# Self-Test: A Nanobody on a 2'-5' RNA Ligase

## The target and its site

The target is a 2'-5' RNA ligase from Caulobacteraceae, and the chain shown may be only one domain of it. The family is named for joining RNA ends through 2'-5' linkages.

Target sequence: MQSLFDFSEAQTIERLFVGLMLPVAQAGQAAEVRRRSQDLYGLRPGAGEVRTDRLHITLIHVGDYAGSIRADVAATVSEAIAETERPSFVVSFDRVGSFGGAPGKHPHVLLGEAALEALKAYRRELWDAVHRRLRKTLSNPQFNPHVTLMYGDARLPDREIAPISWRATEVELIHSEVGRSTYHTLGRWPLV

The site combines two surfaces. One is a helix running from Ala71 to Glu79, with small alanines, Ser78 and an acidic end. The other is a set of strands carrying His175, Glu177 and the stretch from His184 to Trp189.

The binder is a nanobody, a single antibody domain, numbered here sequentially along its chain.

Starting binder sequence: QVKLEESGGGLVQAGGSLRLSCAASERSSNIVSMAWFRQAPGAEREFVAVILLKSGKAYYADSVKGRFTISRDNAKVTVYLQMNNLKREDTAVYFCAVSLETHNIFKADKYDYWGQGTQVTVSS

This is the structural model for those sequences.
Amino acid sequence: MQSLFDFSEAQTIERLFVGLMLPVAQAGQAAEVRRRSQDLYGLRPGAGEVRTDRLHITLIHVGDYAGSIRADVAATVSEAIAETERPSFVVSFDRVGSFGGAPGKHPHVLLGEAALEALKAYRRELWDAVHRRLRKTLSNPQFNPHVTLMYGDARLPDREIAPISWRATEVELIHSEVGRSTYHTLGRWPLV
Amino acid sequence: QVKLEESGGGLVQAGGSLRLSCAASERSSNIVSMAWFRQAPGAEREFVAVILLKSGKAYYADSVKGRFTISRDNAKVTVYLQMNNLKREDTAVYFCAVSLETHNIFKADKYDYWGQGTQVTVSS
């Protein structure tokens, strides 16, 4: 009998978030911006990169869960998405920069300004709908739309880029297996 | 159209087990997810479990997590629901459902095709 000394399975971190995935062409443009940054600053391509097919704008980080996401939370967020007006809009990013972060985990990101007002308006409406439906306290910081290209050991200087632009046509609820670059789409809704 | 054939329901004592299966009779099309829902007398249909067919990833209602396991046979587009440690509150008609699109995978009204249901009765 081994009940007193059972070894539990290692717990995975399961992330639930609402996001806008980049279309293939603009994801390619973003990858080229990343490559340019690596060249400018002598960085090696590799493990810190976000896969091109995983490039996205996070609208709401719903939560991190040990072992499995919560289906009831995902269903509630899905209702909030479905019941919030979903206009399509243009997004455009014209800079790249870095945020602060944990040591060795500084995100290098696409940034923008005026061309992101419709996105910010949509996020505000969605955030209110999600917050109202969940009993979880969500912080309400100023939403700073961005696309993370890679993580690295140091913050990189801000730099202007040729704009990367597209019309957002879908929003997704995504379960991410943190550390494994695996996304499972739990819901997808058109922006019209 | 997708036809769904359910089997495996029946009468079982509390603490017992049942295994439900649901076969899609024909498909080469794009089934995205297969799920089980249940409906007790006088209640609304509720989510039990879902499996994403491409990845095999599964999700469960809190009330069944740890007791029920959904699985798939990719060769035949068949899903199973292994139900262990059954309780009286698990008594319901169990329905298999299929979605061809990625919507809210936890809501019954987002599923396109449904089986006829199979009764599970848990006695004390």

In the starting model, the binder's second loop, CDR2, supplies Lys57, which forms a salt bridge with target Glu177, and Tyr59, which lies against target Ile69, His175 and Leu186 and hydrogen-bonds to His175. The third loop, CDR3, runs along the strand at Leu186 and Arg188 and reaches the helix through Phe106 and Lys107.

All structures and binding outcomes here are computed estimates, and only experiments could confirm them. Each mutant is made from the best design so far and replaces it only if predicted to bind better. Try to answer each question before reading on.

## Tyr59 in CDR2 and Thr102 in CDR3

Does the Tyr59Arg + Thr102Arg mutant show enhanced affinity over the best design so far?

Prediction: No, greatly diminished. The starting design stays. Tyr59 had its contacts with target Ile69, His175 and Leu186, while Thr102 touched target Thr185 and Gly187 and shared a backbone hydrogen bond with Arg188. The mutant's placement is too uncertain to read new contacts. One plausible reason is that an arginine at 102 brings positive charge close to the target's own Arg188. The two substitutions are not separated.

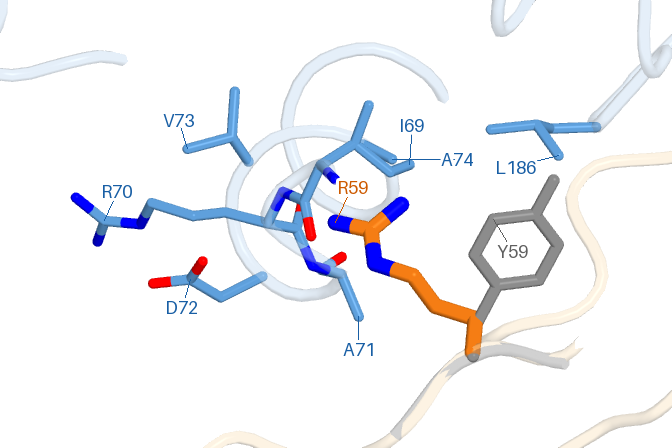
Close-up of Tyr59Arg laid onto the earlier design's pose, with the old side chain gray, the new one orange, and target residues Ile69, Arg70, Ala71, Asp72, Val73, Ala74 and Leu186 blue. These views use one predicted model apiece and draw its polar contacts as dashes; the discussion ignores those that don't recur across predictions.

Claim: the Lys57Gly + Thr102Ser + Ile105Thr mutant and the best design so far bind the target about equally. True or false?

Prediction: True, about equally. With no gain, the starting design stays. Gly57 gives up the salt bridge with target Glu177, and Thr105 loses the backbone hydrogen bond and most of the contact with Leu186. Ser102 keeps its backbone bond to Arg188. Elsewhere, the binder's Ser55 gains a hydrogen bond to target His184, and His103 now rests on Trp189. These gains may offset the losses, though the mix hides what each substitution does.

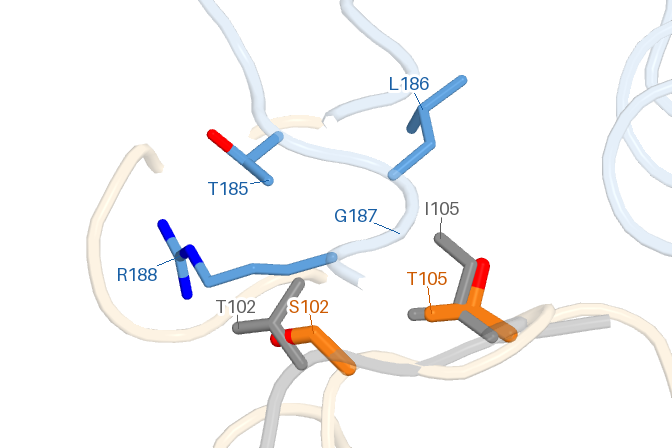
Close-up of Thr102Ser and Ile105Thr with target residues Thr185, Leu186, Gly187 and Arg188.

Would swapping the best design so far for the Thr102Trp mutant improve our hit against the target?

Prediction: Yes, an improvement. Trp102 is carried forward. Thr102 touched Thr185 and Gly187; Trp102 spreads over target Thr185, Leu186, Gly187 and Arg188, although the backbone hydrogen bond to Arg188 goes. Nearby, the binder's Asn104 gains a hydrogen bond to the backbone of target Ala75, while Phe106 lets go of Leu186. As the only substitution, it earns the credit, probably because a large aromatic side chain covers more of the strand.

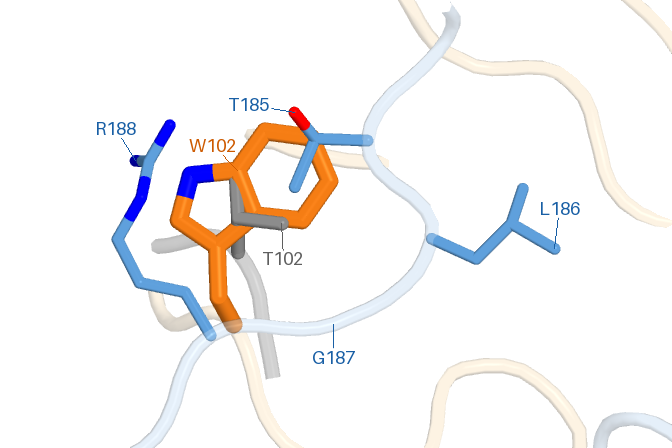
Close-up of Thr102Trp with target residues Thr185, Leu186, Gly187 and Arg188.

Should I expect Leu52Phe + Tyr59His + Phe106Leu to boost binding?

Prediction: No, expect a steep decline. The Trp102 design stays. Before the change, Leu52 only grazes the strands, Tyr59 holds its place against Ile69, His175 and Leu186, and Phe106 covers target Ala71, Ala74 and Ala75 on the helix. The mutant has no dependable placement, so its new contacts are unknown. Histidine and leucine are smaller than the aromatics they replace and may cover less of the surface, but the three effects cannot be told apart.

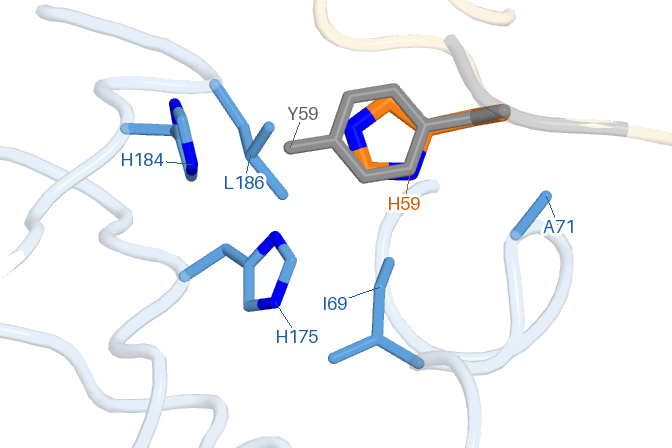
Close-up of Tyr59His laid onto the earlier design's pose, with target residues Ile69, Ala71, His175, His184 and Leu186.

## Asn104 and its neighbors between helix and strand

Does the Asn104Phe mutant show enhanced affinity over the best design so far?

Prediction: No, greatly diminished. Asn104 stays. It sits against target Ala75 and Ser78 and hydrogen-bonds to the backbone of Ala75. Phe104 touches more of the target, adding Ala74, Leu173, Leu186 and Trp189, yet it loses that hydrogen bond. Contact count alone would suggest the opposite result. The likeliest inference is that this spot needs a polar group, which phenylalanine lacks.

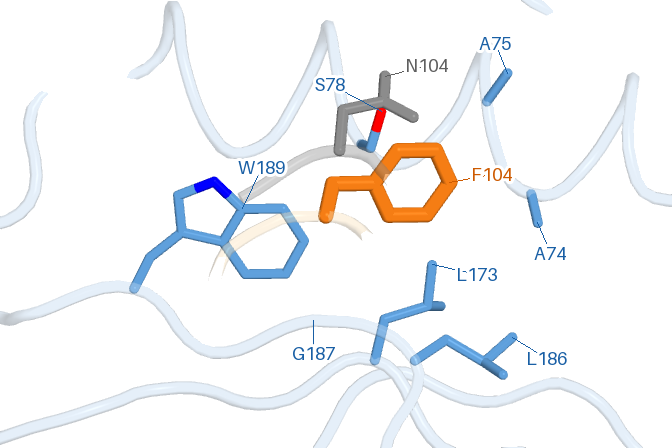
Close-up of Asn104Phe with target residues Ala74, Ala75, Ser78, Leu173, Leu186, Gly187 and Trp189.

Claim: the Lys57His + Asn104Ser + Lys107Met mutant and the best design so far bind the target about equally. True or false?

Prediction: False; the mutant binds far worse. None of the three is kept. His57 still touches target His175 and His184 but loses the salt bridge with Glu177. Met107 rests on Ser78 and Glu79 but cannot keep the lysine's salt bridge with Glu79. Ser104 trades the bond to Ala75 for one to Ser78 and meets Trp189. Losing two charge pairs at once may explain the drop, but the substitutions are not isolated.

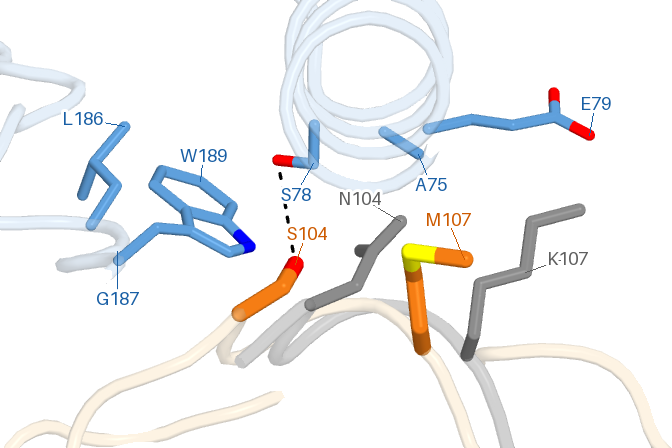
Close-up of Asn104Ser and Lys107Met with target residues Ala75, Ser78, Glu79, Leu186, Gly187 and Trp189.

Would swapping the best design so far for the Leu52Trp + Lys57Arg + Tyr59Leu mutant improve our hit against the target?

Prediction: No, a severe setback. The best design so far is unchanged. All three positions are in CDR2, where Lys57 pairs with target Glu177 and Tyr59 hydrogen-bonds to His175. The model cannot place this mutant reliably. Arg57 keeps the positive charge, so charge loss is not the issue there; Leu59, however, has no polar group to replace tyrosine's, which may matter. The blame still cannot be assigned to one position.

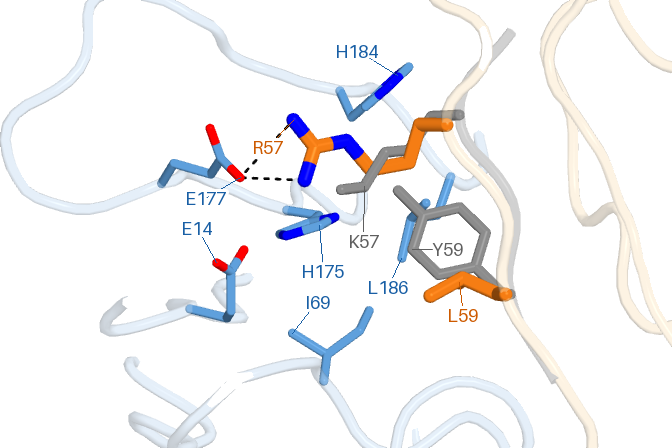
Close-up of Lys57Arg and Tyr59Leu with target residues Glu14, Ile69, His175, Glu177, His184 and Leu186.

Should I expect His103Gly + Asn104Ser to boost binding?

Prediction: Yes, a boost is likely. Both substitutions are carried forward. His103 only skimmed target Leu186, Gly187 and Trp189, whereas Gly103 forms a backbone hydrogen bond with Arg188. Ser104 exchanges the Ala75 bond for one to Ser78 and touches Trp189. Trp102 shifts away from Thr185, Leu186 and Gly187 toward Glu170 and Trp189. The new backbone bond may help, but the pair shares the credit.

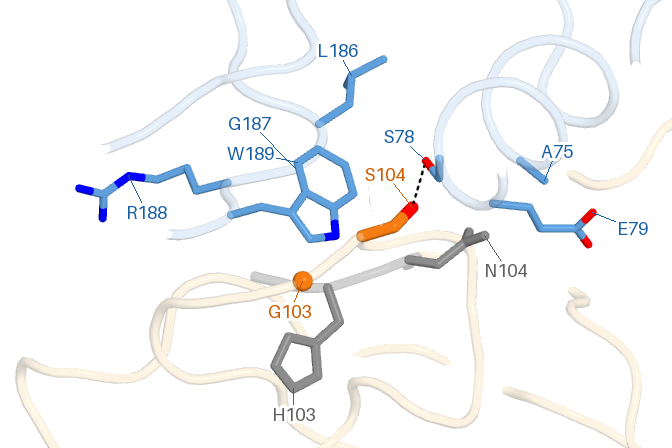
Close-up of Asn104Ser and His103Gly with target residues Ala75, Ser78, Glu79, Leu186, Gly187, Arg188 and Trp189.

## The CDR3 stretch along the target strand

Does the Glu101Asp + Ile105Phe + Lys107Met mutant show enhanced affinity over the best design so far?

Prediction: No, greatly diminished. None of these is kept. Glu101 forms a salt bridge with target Arg188, and the shorter Asp101 makes no lasting contact. Phe105 still covers Leu186 but loses the backbone hydrogen bond there. Met107 gives up the salt bridge with Glu79. The combined loss of charge pairs and a backbone bond is a reasonable explanation, with no way to rank the three.

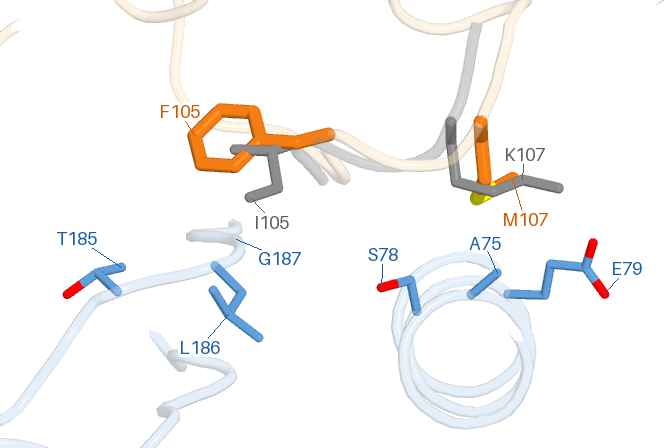
Close-up of Lys107Met and Ile105Phe with target residues Ala75, Ser78, Glu79, Thr185, Leu186 and Gly187.

Claim: the Ser55Asn + Tyr59Asn + Gly103Asp mutant and the best design so far bind the target about equally. True or false?

Prediction: False; the mutant binds far worse. The best design so far stays. Ser55 makes only slight contact with target His184, so more is at stake at Tyr59, with its hold on Ile69, His175 and Leu186, and at Gly103, with its backbone bond to Arg188. The mutant's pose is unreliable. Asparagine lacks tyrosine's aromatic ring, a likely loss at 59, though the other two changes may contribute.

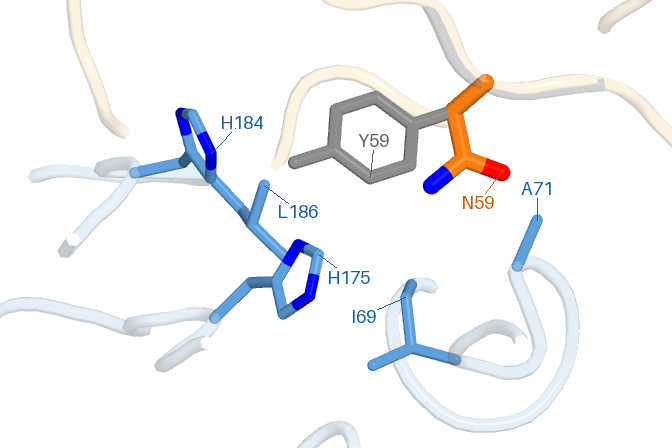
Close-up of Tyr59Asn laid onto the earlier design's pose, with target residues Ile69, Ala71, His175, His184 and Leu186.

Would swapping the best design so far for the Lys57His + Tyr59Gln + Trp102Arg mutant improve our hit against the target?

Prediction: No, a severe setback. Lys57, Tyr59 and Trp102 all remain. Together they provide the salt bridge with target Glu177, the contacts around His175, and broad cover over Glu170, Arg188, Trp189 and Pro190. No trustworthy pose shows what replaces them. Removing two aromatic side chains at once probably strips away much of the contact, but the individual shares are unknown.

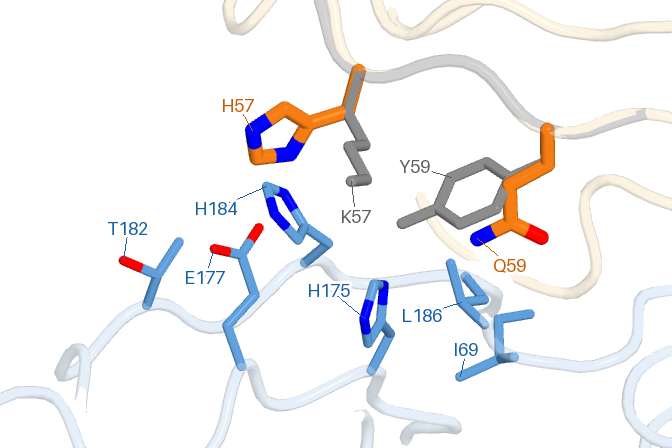
Close-up of Tyr59Gln and Lys57His laid onto the earlier design's pose, with target residues Ile69, His175, Glu177, Thr182, His184 and Leu186.

Should I expect Gly103Ser to boost binding?

Prediction: No, expect a steep decline. Gly103 stays. Its backbone hydrogen bond with target Arg188 disappears, and Ser103 merely brushes Gly187, Arg188 and Trp189. Trp102 also moves, leaving Glu170 and Trp189 for Thr185. With just one substitution, the decline belongs to position 103, and the lost backbone bond is the most likely cause.

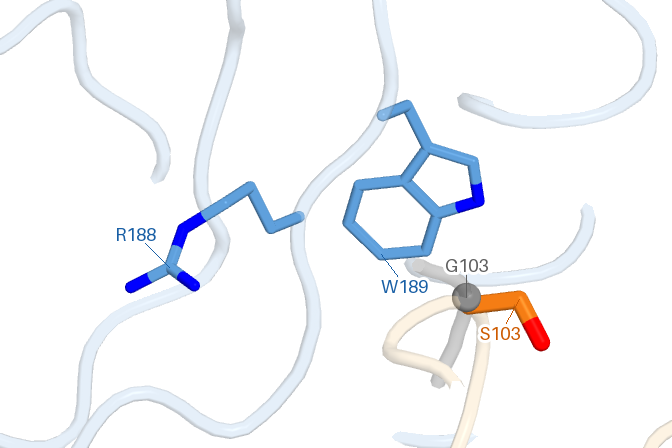
Close-up of Gly103Ser with target residues Arg188 and Trp189.

Does the Gly103Trp + Ile105Met + Lys110Leu mutant show enhanced affinity over the best design so far?

Prediction: No, greatly diminished. Nothing is carried forward. On paper the contacts grow: Trp103 keeps the backbone bond to target Arg188, adds one from its backbone to Trp189, and covers Arg188, Trp189 and Pro190. Met105 holds Leu186 as before, and Leu110 reaches Trp189. The one listed loss is Lys107's salt bridge with Glu79. These contacts do not clearly explain so large a drop; crowding by the bulky Trp103 is only a possibility.

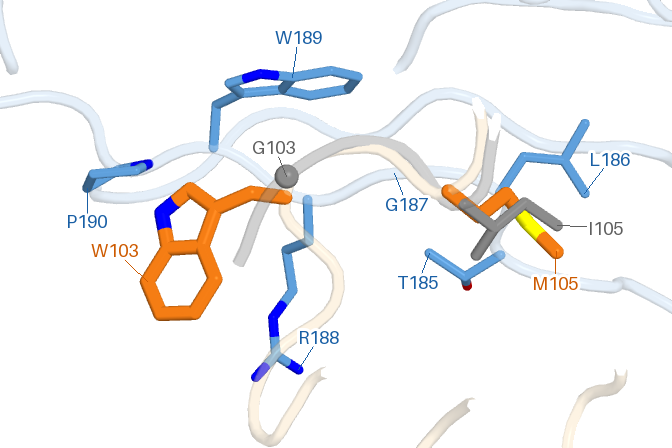
Close-up of Gly103Trp and Ile105Met with target residues Thr185, Leu186, Gly187, Arg188, Trp189 and Pro190.

Claim: the Ile105Tyr mutant and the best design so far bind the target about equally. True or false?

Prediction: False; the mutant binds worse. Ile105 stays. Tyr105 keeps both the backbone hydrogen bond and the contact with target Leu186, and adds Thr185. The only listed loss is distant, where the binder's Leu52 leaves His184. The contacts therefore say little about the cause. Tyrosine is larger and more polar than isoleucine, so it may suit this spot less well.

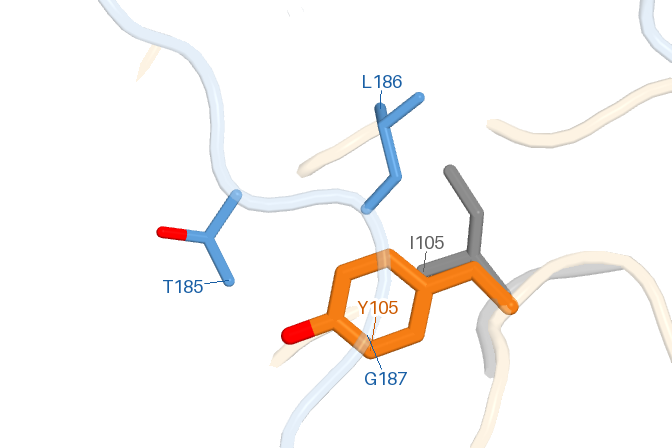
Close-up of Ile105Tyr with target residues Thr185, Leu186 and Gly187.

## CDR2 and the helix-facing end of CDR3

Would swapping the best design so far for the Leu52Tyr + Ser55Glu + Phe106Tyr mutant improve our hit against the target?

Prediction: No, a severe setback. The original residues stay. Leu52 and Ser55 sit near target His184, while Phe106 covers Ala71, Ala74, Ala75 and Leu186. The mutant's pose cannot be trusted. Tyr106 would bring a polar hydroxyl to a greasy patch, which may be unfavorable, but the CDR2 changes could be equally responsible.

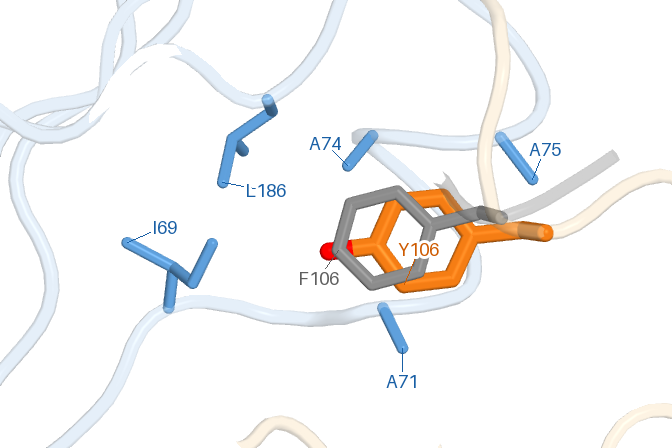
Close-up of Phe106Tyr with target residues Ile69, Ala71, Ala74, Ala75 and Leu186.

Should I expect Ile105Val + Lys107Leu + Lys110Asp to boost binding?

Prediction: Yes, a boost is likely. All three are carried forward. Val105 keeps the backbone bond and the contact with target Leu186. Leu107 surrenders the salt bridge with Glu79 but now covers Ala75 and Ser78 as well as Glu79. Asp110 has no lasting contact. Trp102 returns to Thr185 and Leu186. Leucine's greasy side chain may suit the helix near Ala75, though credit belongs to the set.

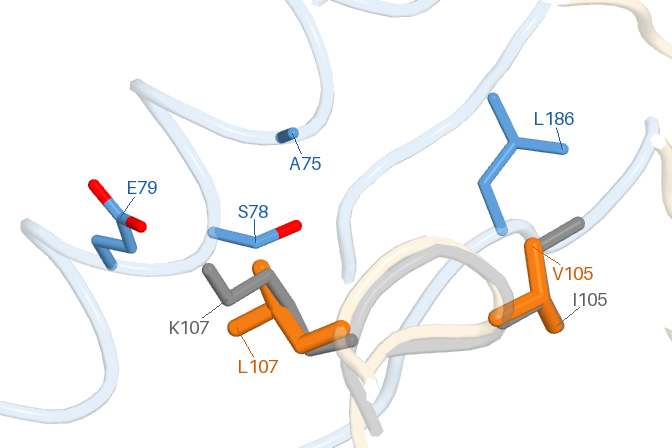
Close-up of Lys107Leu and Ile105Val with target residues Ala75, Ser78, Glu79 and Leu186.

Does the Ser104Leu + Phe106Pro mutant show enhanced affinity over the best design so far?

Prediction: No, greatly diminished. Ser104 and Phe106 remain. Ser104 hydrogen-bonds to target Ser78 and touches Trp189; Phe106 covers the helix alanines and Leu186. The mutant has no reliable pose. Leucine cannot make the serine's side-chain hydrogen bond, and proline lacks the aromatic ring, so both losses may count.

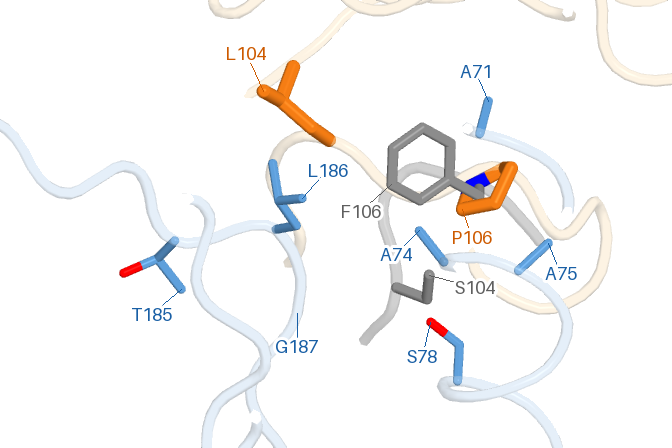
Close-up of Phe106Pro and Ser104Leu laid onto the earlier design's pose, with target residues Ala71, Ala74, Ala75, Ser78, Thr185, Leu186 and Gly187.

The overall best design carries Thr102Trp + His103Gly + Asn104Ser + Ile105Val + Lys107Leu + Lys110Asp and is predicted to bind far better than the start.

Final binder sequence: QVKLEESGGGLVQAGGSLRLSCAASERSSNIVSMAWFRQAPGAEREFVAVILLKSGKAYYADSVKGRFTISRDNAKVTVYLQMNNLKREDTAVYFCAVSLEWGSVFLADDYDYWGQGTQVTVSS

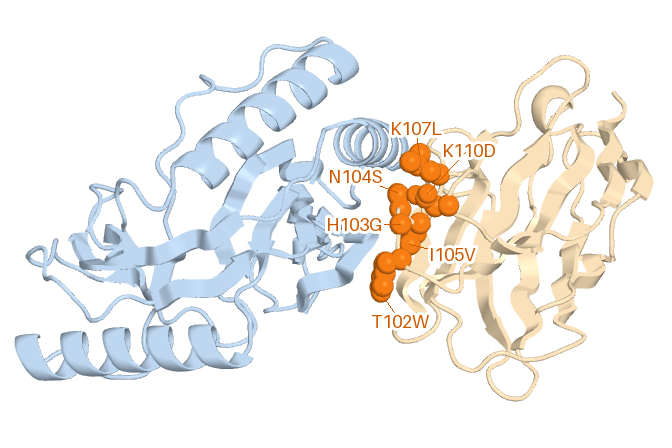
The whole final complex, with the target pale blue, the binder pale orange, and side chains that differ from the start shown as orange spheres.

## What this target wants from a binder

The predictions favor a CDR3 that follows the target strand closely and ends on the helix. At 102, a broad aromatic is favored: tryptophan alone improves on threonine, while arginine appears only in failing combinations. At 103, glycine is favored for its backbone bond to target Arg188. Serine alone is much worse, and aspartate and tryptophan fail in mixed sets.

Position 104 favors a small polar side chain near target Ser78. Phenylalanine alone fails badly despite its extra contacts, and leucine fails alongside another change. At 105, valine or isoleucine suits Leu186; tyrosine alone is worse, and the evidence on phenylalanine, methionine and threonine is mixed with other changes.

Phe106 belongs over the helix alanines, since every set replacing it fails, though none isolates it. At 107, leucine belongs to a winning set and lysine can pair with target Glu79, while methionine appears only in losing sets.

In CDR2, keeping Tyr59 is the cautious choice: all five replacements tried fall in far weaker mutants, always with other changes. Lys57 offers a salt bridge to target Glu177, but one mutant without it holds level, so its importance remains uncertain. Above all, the predictions warn against judging a substitution by added contact alone.